# Designing a minibinder against a Leptospiraceae anti-sigma factor antagonist

The target is an anti-sigma factor antagonist from a Leptospiraceae bacterium, possibly a single domain of the protein. The site is a largely helical surface that mixes hydrophobic side chains with serines and lysines.

Target sequence: MEYTIRDKGIHKIYELVGSLDIYSASKMKKEINAVLDEDDIDSLVLDMSKVTHMDSSGIALIANLQKKMKTAGSKFALLNVTNDIMAVLRLSSLDNFFTIYNSETDLK

Starting binder, 68 residues with three helices: NDDDDVEEDLGNPELFRFRRAQAAKLERILEAGRRAGREDTREMRLARRLWRSYIRLIRLYRRVVAAQ

The predicted pose of the binder on its target:
């Protein structure tokens, strides 16, 4: 799992590449939380366009990040969720649980 | 540290209950796919991979709790 970071307005966008498994999700949780602890971030966005696989650990990561952002009064969204990842969310009954945008221009 | 974050998630009883419920749901989905002769669809392959992930984390919870 690799990622790049970019800003768009108030949004800090993490573009994710590869698979979200127990090790990559744990590493990302630690690294993103370090950024959130050092910076006041109003909106966190995960760009999922290059995520090839996601398991139960990836689901726990994105749910944990949403909870952390909501607790801070900040926004959280997924961007460019692929058909396979949407199927994983549907299989978990979580397809309506997250804010999902289909284009970066739709971020509010 | 990475190990601390993993242990906190693995030992969380709310996540354990959630993962058990999800595993049970996926077992029903996989059984239905088997009965319909649809075991080799992409959706069923995703469901099996996801199910294996939940089962692995459920087993690890028991080890974390037993070590306390």
């Amino acid at each position: 799992m690799e990622y790049t970071i970019r800003d768009k307005g108030i949004h800090k966008i993490y573009e994710l590449v590869g698979s979200l498994d127990i090790y990559s999700a744990s590493k990302m949780k630690k690294e993103i939380n370090a950024v959130l602890d050092e910076d006041d971030i109003d909106s966190l966005v995960l760009d999922m366009s290059k995520v090839t696989h996601m398991d139960s650990s990836g689901i726990a990561l994105i749910a944990n990040l949403q909870k952390k952002m909501k607790t801070a009064g900040s926004k959280f969204a997924l961007l460019n969720v692929t058909n396979d990842i949407m199927a994983v969310l549907r299989l978990s009954s979580l397809d309506n649980f997250f804010t999902i945008y289909n284009s970066e221009t739709d971020l509010k | 540290n990475d190990d601390d974050d993993v242990e906190e998630d693995l030992g969380n009883p709310e996540l354990f209950r959630f993962r058990r419920a999800q595993a049970a749901k996926l077992e029903r989905i996989l059984e239905a796919g088997r009965r319909a002769g649809r075991e080799d669809t992409r959706e069923m392959r995703l469901a099996r991979r996801l199910w294996r992930s939940y089962i692995r984390l459920i087993r690890l919870y028991r080890r974390v709790v037993a070590a306390q």

All structures and changes in binding described here come from computation, not experiment. Each variant is made from the current lead and compared with it. Substitutions are always in the binder.

## 1. Positions 19 and 43

The first variant changes R to F at position 19 (helix 2) and E to R at position 43 (helix 3). R19 grazes target A60, and E43 packs against target L91.

The pair is expected to enhance affinity and becomes the current lead. R43 still lies against L91, F19 finds no stable partner, and binder L57 now meets target S56. These modest changes do not clearly explain the gain.

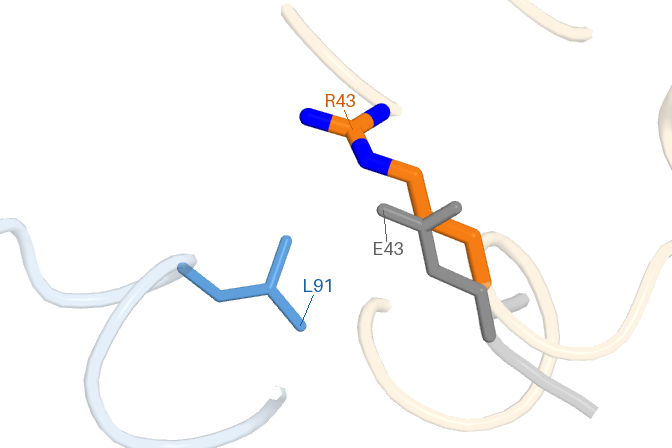
E to R at position 43 beside target L91, with the old side chain gray, the new one orange and target residues blue. In every panel, a dashed line is a polar contact in that particular model; the text counts only contacts that most of the models share.

## 2. Positions 25 and 47

K to L at position 25 (helix 2) accompanies A to V at position 47 (helix 3). K25 hydrogen-bonds to target S93 and the backbone of target L91, while A47 packs on L91.

This variant is expected to reduce affinity sharply, and no reliable binding arrangement emerges. Leucine cannot make lysine's side-chain hydrogen bonds, and branched valine may crowd L91. Either could be responsible.

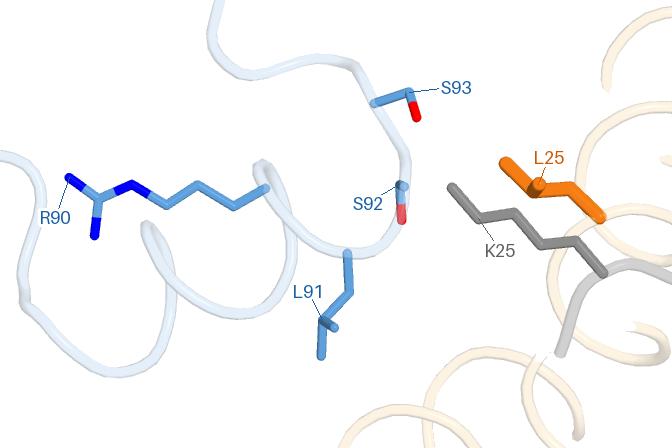
K to L at position 25, near target L91, S92 and S93.

## 3. Positions 3 and 5

Helix 1 receives D to E at position 3 and D to P at position 5. D3 brushes target Y23, and D5 forms a salt bridge with target K30.

Affinity is expected to stay about the same, so the lead is retained. Neither new residue holds a contact, which suggests the salt bridge contributes little here.

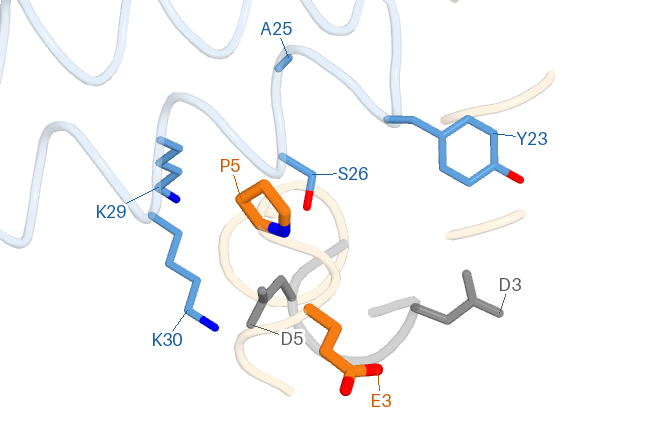
D to P at position 5 and D to E at position 3, near target Y23, S26 and K30.

## 4. Positions 25, 42 and 54

The substitutions are K to E at position 25 and, in helix 3, R to V at position 42 and Y to S at position 54. K25 hydrogen-bonds to target L91 and S93, R42 pairs with target D84, and Y54 packs on target S56.

Together they are expected to reduce affinity. Binder S54 hydrogen-bonds to S56, but E25 only skims its neighbors, the salt bridge disappears, and binder Q22 leaves target S92. The lost polar contacts probably outweigh the new ones.

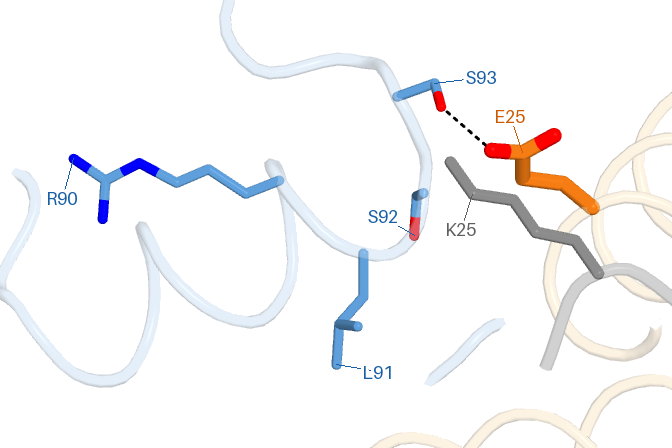
K to E at position 25, beside target L91, S92 and S93.

## 5. Positions 9 and 18

D to F at position 9 (helix 1) is combined with F to V at position 18 (helix 2). D9 makes a salt bridge with target K29, while F18 lightly touches target I59 and L94.

The combination is expected to enhance affinity, and both substitutions pass into the current lead. F9 packs against target I22, A25, S26, K29, S57, A60 and L61, whereas V18 has no lasting contact. Burying a ring in this largely nonpolar patch is the likeliest explanation, although it is not tested alone.

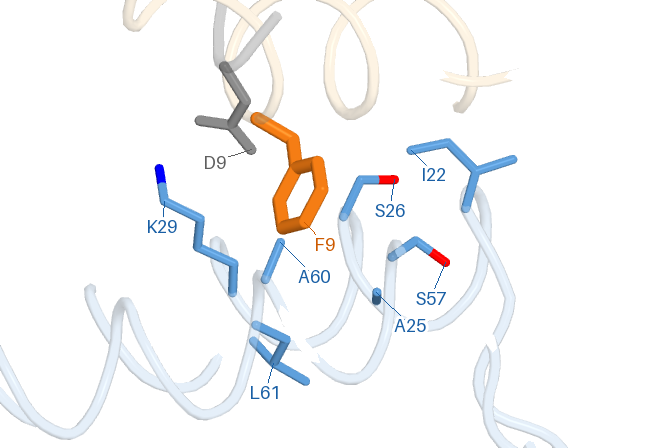
D to F at position 9, among target I22, A25, S26, K29, S57, A60 and L61.

## 6. Positions 5 and 47

This variant carries D to W at position 5 and A to M at position 47. D5 rests on target S26 and pairs with target K30, and A47 sits against target L91.

The changes are expected to reduce affinity greatly. The binder shifts, W5 moves onto much of the patch F9 uses, and binder V6 loses target I22 and Y23. M47 still touches L91. Either bulky side chain may push the helices out of place.

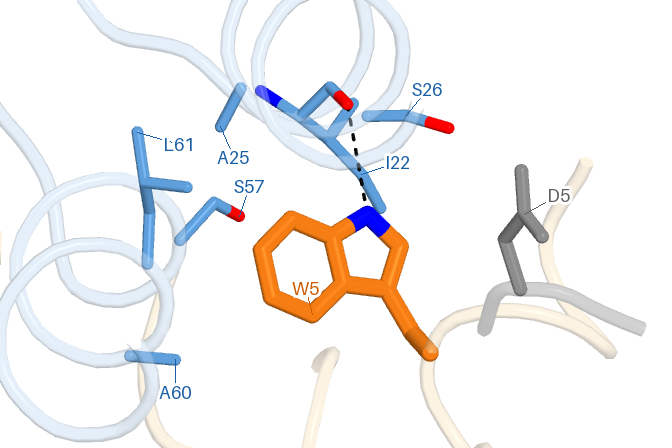
D to W at position 5 near target I22, A25, S26 and A60, with the old binder overlaid on the new pose.

## 7. Positions 2 and 47

D to N at position 2 (helix 1) comes with A to F at position 47. D2 packs on target Y23, and A47 on target L91.

A large reduction in affinity is expected. Both new residues keep those partners, but binder R43 loses L91 and binder Q22 loses its hydrogen bond to target S92. Since valine and methionine at 47 also appear in poor variants, space there is probably tight.

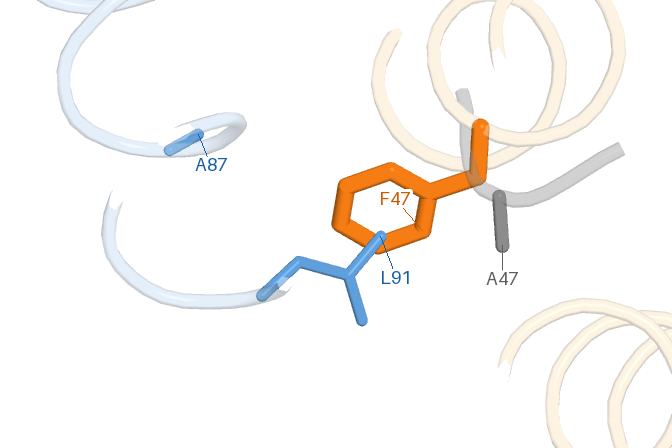
A to F at position 47, beside target A87 and L91.

## 8. Positions 9 and 25

F to D at position 9 is paired with K to Y at position 25. F9 covers the patch around target I22 and A25, and K25 hydrogen-bonds to target S93.

This pair is expected to reduce affinity severely, leaving no dependable model of the complex. Earlier leads dock with D9, so losing the ring is unlikely to be the whole cause. Tyrosine may also fit poorly.

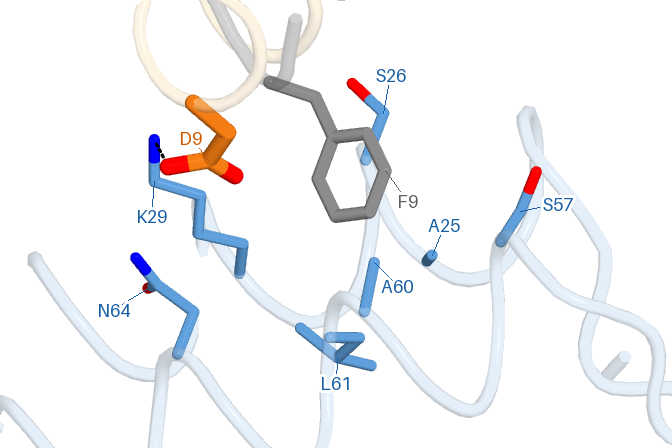
F to D at position 9, near target A25, K29, A60 and L61.

## 9. Positions 9 and 46

Here the substitutions are F to S at position 9 and L to M at position 46 (helix 3). F9 occupies the patch around target I22, and L46 packs on target A87, V88 and L91.

The variant is expected to reduce affinity. S9 just reaches target K29, while M46 contacts target D84 and A87 but gives up V88 and L91. Thinner hydrophobic packing in both places is a plausible cause.

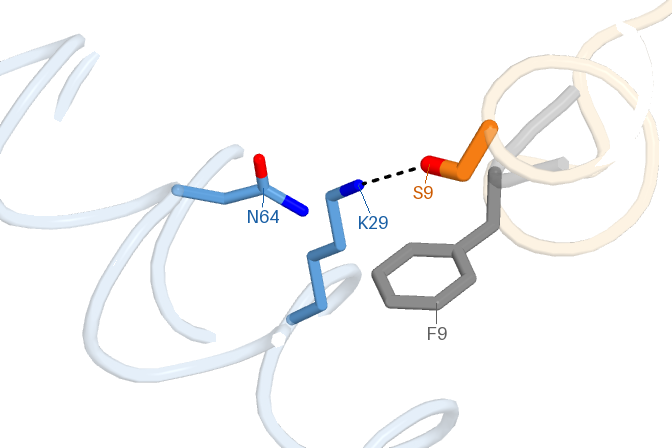
F to S at position 9 near target K29 and N64, with the old binder overlaid on the new pose.

## 10. Positions 8 and 50

E to D at position 8 (helix 1) joins L to P at position 50 (helix 3). E8 grazes target K29, while L50 packs on target D55, I59 and V88.

Affinity is expected to fall steeply, and the binder cannot be placed with confidence. Proline is the stronger suspect, because it removes leucine's packing and tends to break helices.

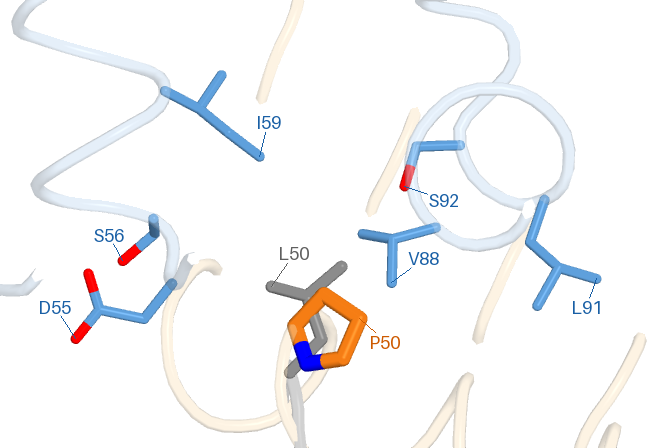
L to P at position 50, near target D55, I59 and V88.

## 11. Positions 25, 26 and 54

This variant combines K to H at position 25, L to F at position 26 (helix 2) and Y to F at position 54. K25 hydrogen-bonds to target S93, L26 brushes target L91, and Y54 packs on target S56.

It is expected to enhance affinity and takes over as the current lead. H25 hydrogen-bonds to the L91 backbone and lies against target S92, F26 packs on both, and F54 adds target I59. Binder L15 also settles on target K29, A60 and N64, although F9 releases target A60 and L61. The rings probably cover the surface more closely, but their separate contributions are unknown.

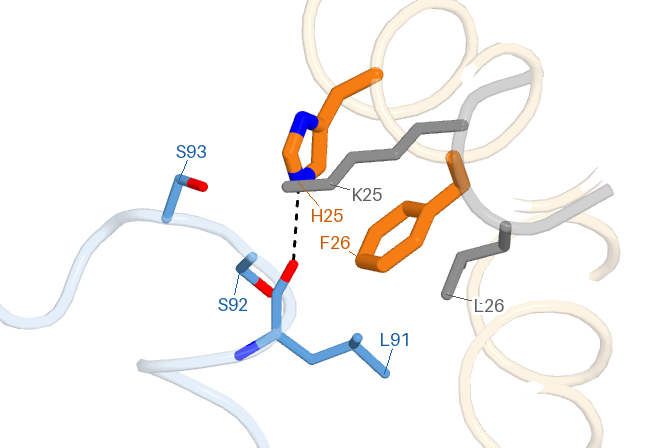
K to H at position 25 and L to F at position 26, beside target L91, S92 and S93.

## 12. Positions 8 and 14

E to A at position 8 accompanies E to D at position 14 (helix 2). E8 has no persistent partner, and E14 skims target N64.

Little change in affinity is expected, and the lead stands. A8 makes no contact and D14 remains at the fringe of N64, consistent with both being peripheral.

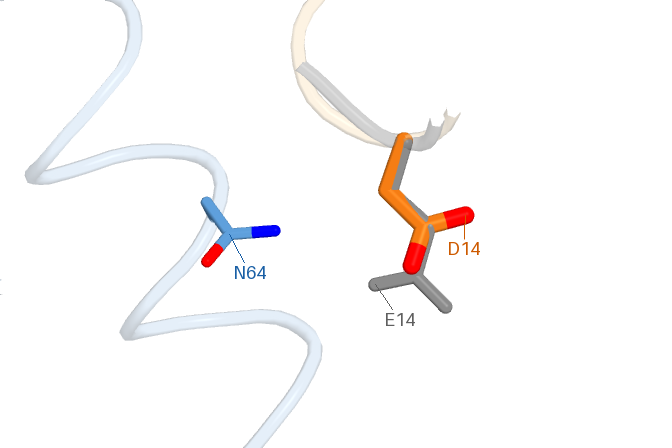
E to D at position 14, near target N64.

## 13. Positions 14, 25 and 50

The substitutions are E to K at position 14, H to Q at position 25 and L to E at position 50. E14 grazes target N64, H25 engages target L91 and S92, and L50 packs on target V88.

They are expected to reduce affinity drastically, and no convincing complex forms in the model. Burying glutamate against V88 would be costly, though the other changes may contribute.

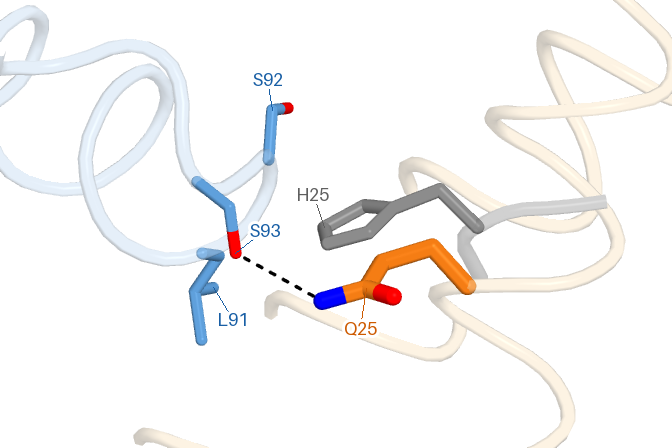
H to Q at position 25, near target L91, S92 and S93.

## 14. Positions 1 and 14

N to S at position 1, the binder's N-terminus, is paired with E to D at position 14. N1 holds no contact, and E14 lightly touches target N64.

Affinity is expected to remain essentially unchanged, so neither is adopted. S1 stays free and D14 still brushes N64, leaving the interface as it was.

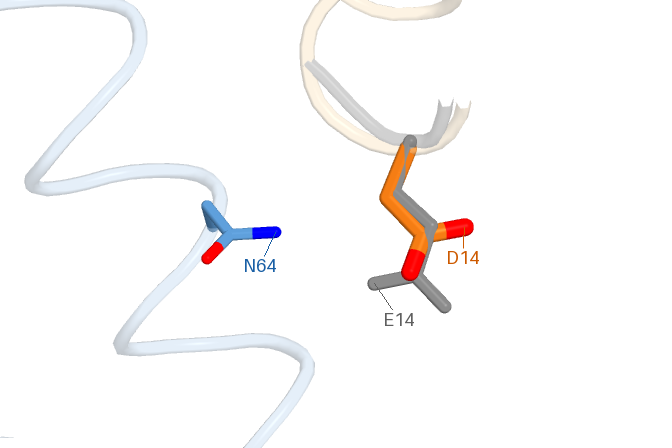
E to D at position 14, beside target N64.

## 15. Positions 6 and 50

V to F at position 6 (helix 1) comes with L to W at position 50. V6 packs on target I22 and Y23, and L50 on target V88.

The pair is expected to reduce affinity substantially. F6 keeps the same partners, and W50 reaches target D55, S56 and I59 as well as V88. The contacts do not explain the loss, though crowding is possible.

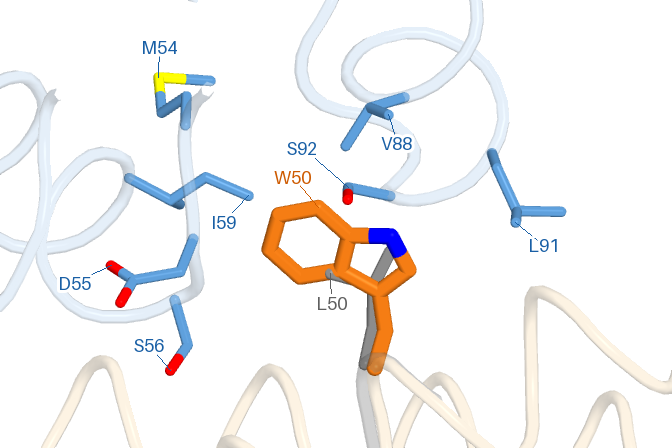
L to W at position 50, among target D55, S56, I59 and V88.

## 16. Positions 9, 12 and 25

This variant has F to A at position 9, N to D at position 12 (the loop after helix 1) and H to R at position 25. F9 covers the patch around target I22, N12 grazes target K29, and H25 engages target L91 and S92.

A steep drop in affinity is expected, with no trustworthy docked structure. Removing rings from two separate parts of the interface may leave too little to hold the binder.

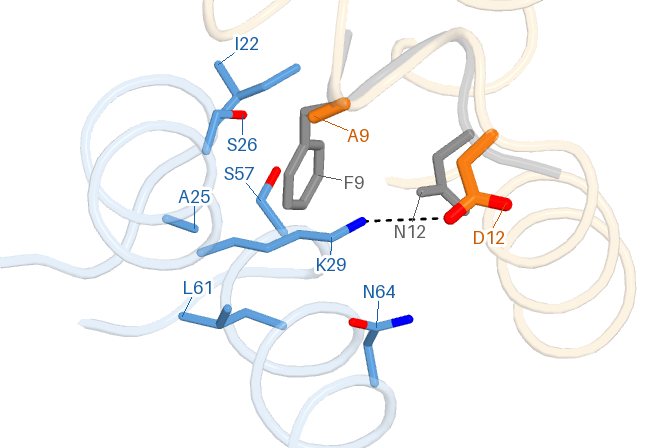
F to A at position 9 and N to D at position 12, near target I22, A25, S26 and K29.

## 17. Positions 5, 9 and 14

D to Q at position 5 joins F to W at position 9 and E to D at position 14. D5 contacts target S26 and K30, F9 sits in the patch around target I22, and E14 skims target N64.

These are expected to reduce affinity markedly. W9 extends to target A60 and L61, and D14 pairs with target K67. However, Q5 touches K30 without a salt bridge, and binder L15 loses target K29, A60 and N64. Since D14 is neutral in earlier variants, tryptophan displacing L15 is a plausible cause.

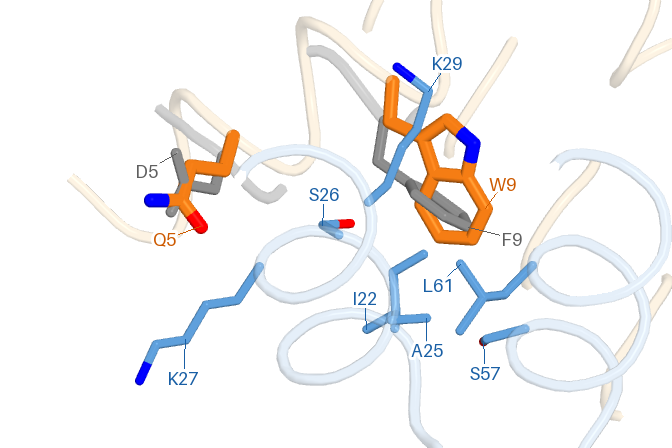
F to W at position 9 and D to Q at position 5, near target I22, S26, K29 and L61.

## 18. Positions 6, 18 and 57

The substitutions are V to W at position 6, V to F at position 18 and L to M at position 57 (helix 3). V6 packs on target I22 and Y23, V18 on target A60, and L57 on target S56.

The variant is expected to reduce affinity by a wide margin. W6 keeps only I22, F18 adds target I59, and M57 moves to I22. Binder F9 loses target A25 and S57, suggesting that added bulk unseats helix 1.

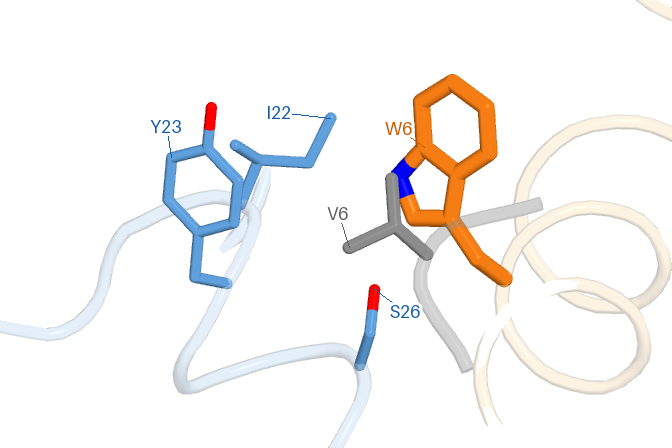
V to W at position 6, beside target I22, Y23 and S26.

## What this target wants from a binder

Variant 11, which includes the substitutions from variants 1 and 5, is the best design. It has a confidently modelled interface and is expected to bind far more strongly than the starting binder.

Final sequence: NDDDDVEEFLGNPELFRVFRAQAAHFERILEAGRRAGREDTRRMRLARRLWRSFIRLIRLYRRVVAAQ

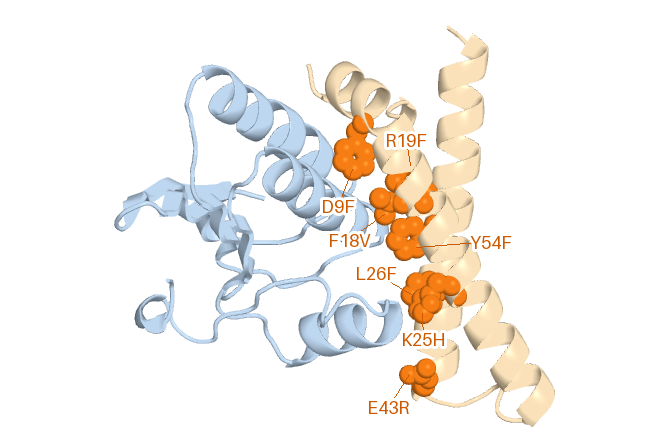
The final complex, with the target pale blue, the binder pale orange and side chains that differ from the start as orange spheres.

The predictions favor hydrophobic packing across the site. Phenylalanine suits binder position 9, against target I22, A25, S26, K29 and S57, supported by V6 and L10. Binder L15, V18 and F19 cover target A60.

Around target L91 and S92, they favor backbone hydrogen bonds from binder Q22 and H25, with packing from F26, I29, R43 and L46. On helix 3, leucine suits position 50 against target V88, and phenylalanine suits position 54 against target S56 and I59. Binder S53 adds a hydrogen bond to S56.

The predictions disfavor enlarging binder A47 or V6, replacing F9 with small residues or tryptophan, and putting proline, glutamate or tryptophan at 50. Leucine, glutamate, tyrosine, glutamine and arginine at 25 also appear only in poorer variants. Each of these changes comes with other substitutions, so the individual preferences remain inferences.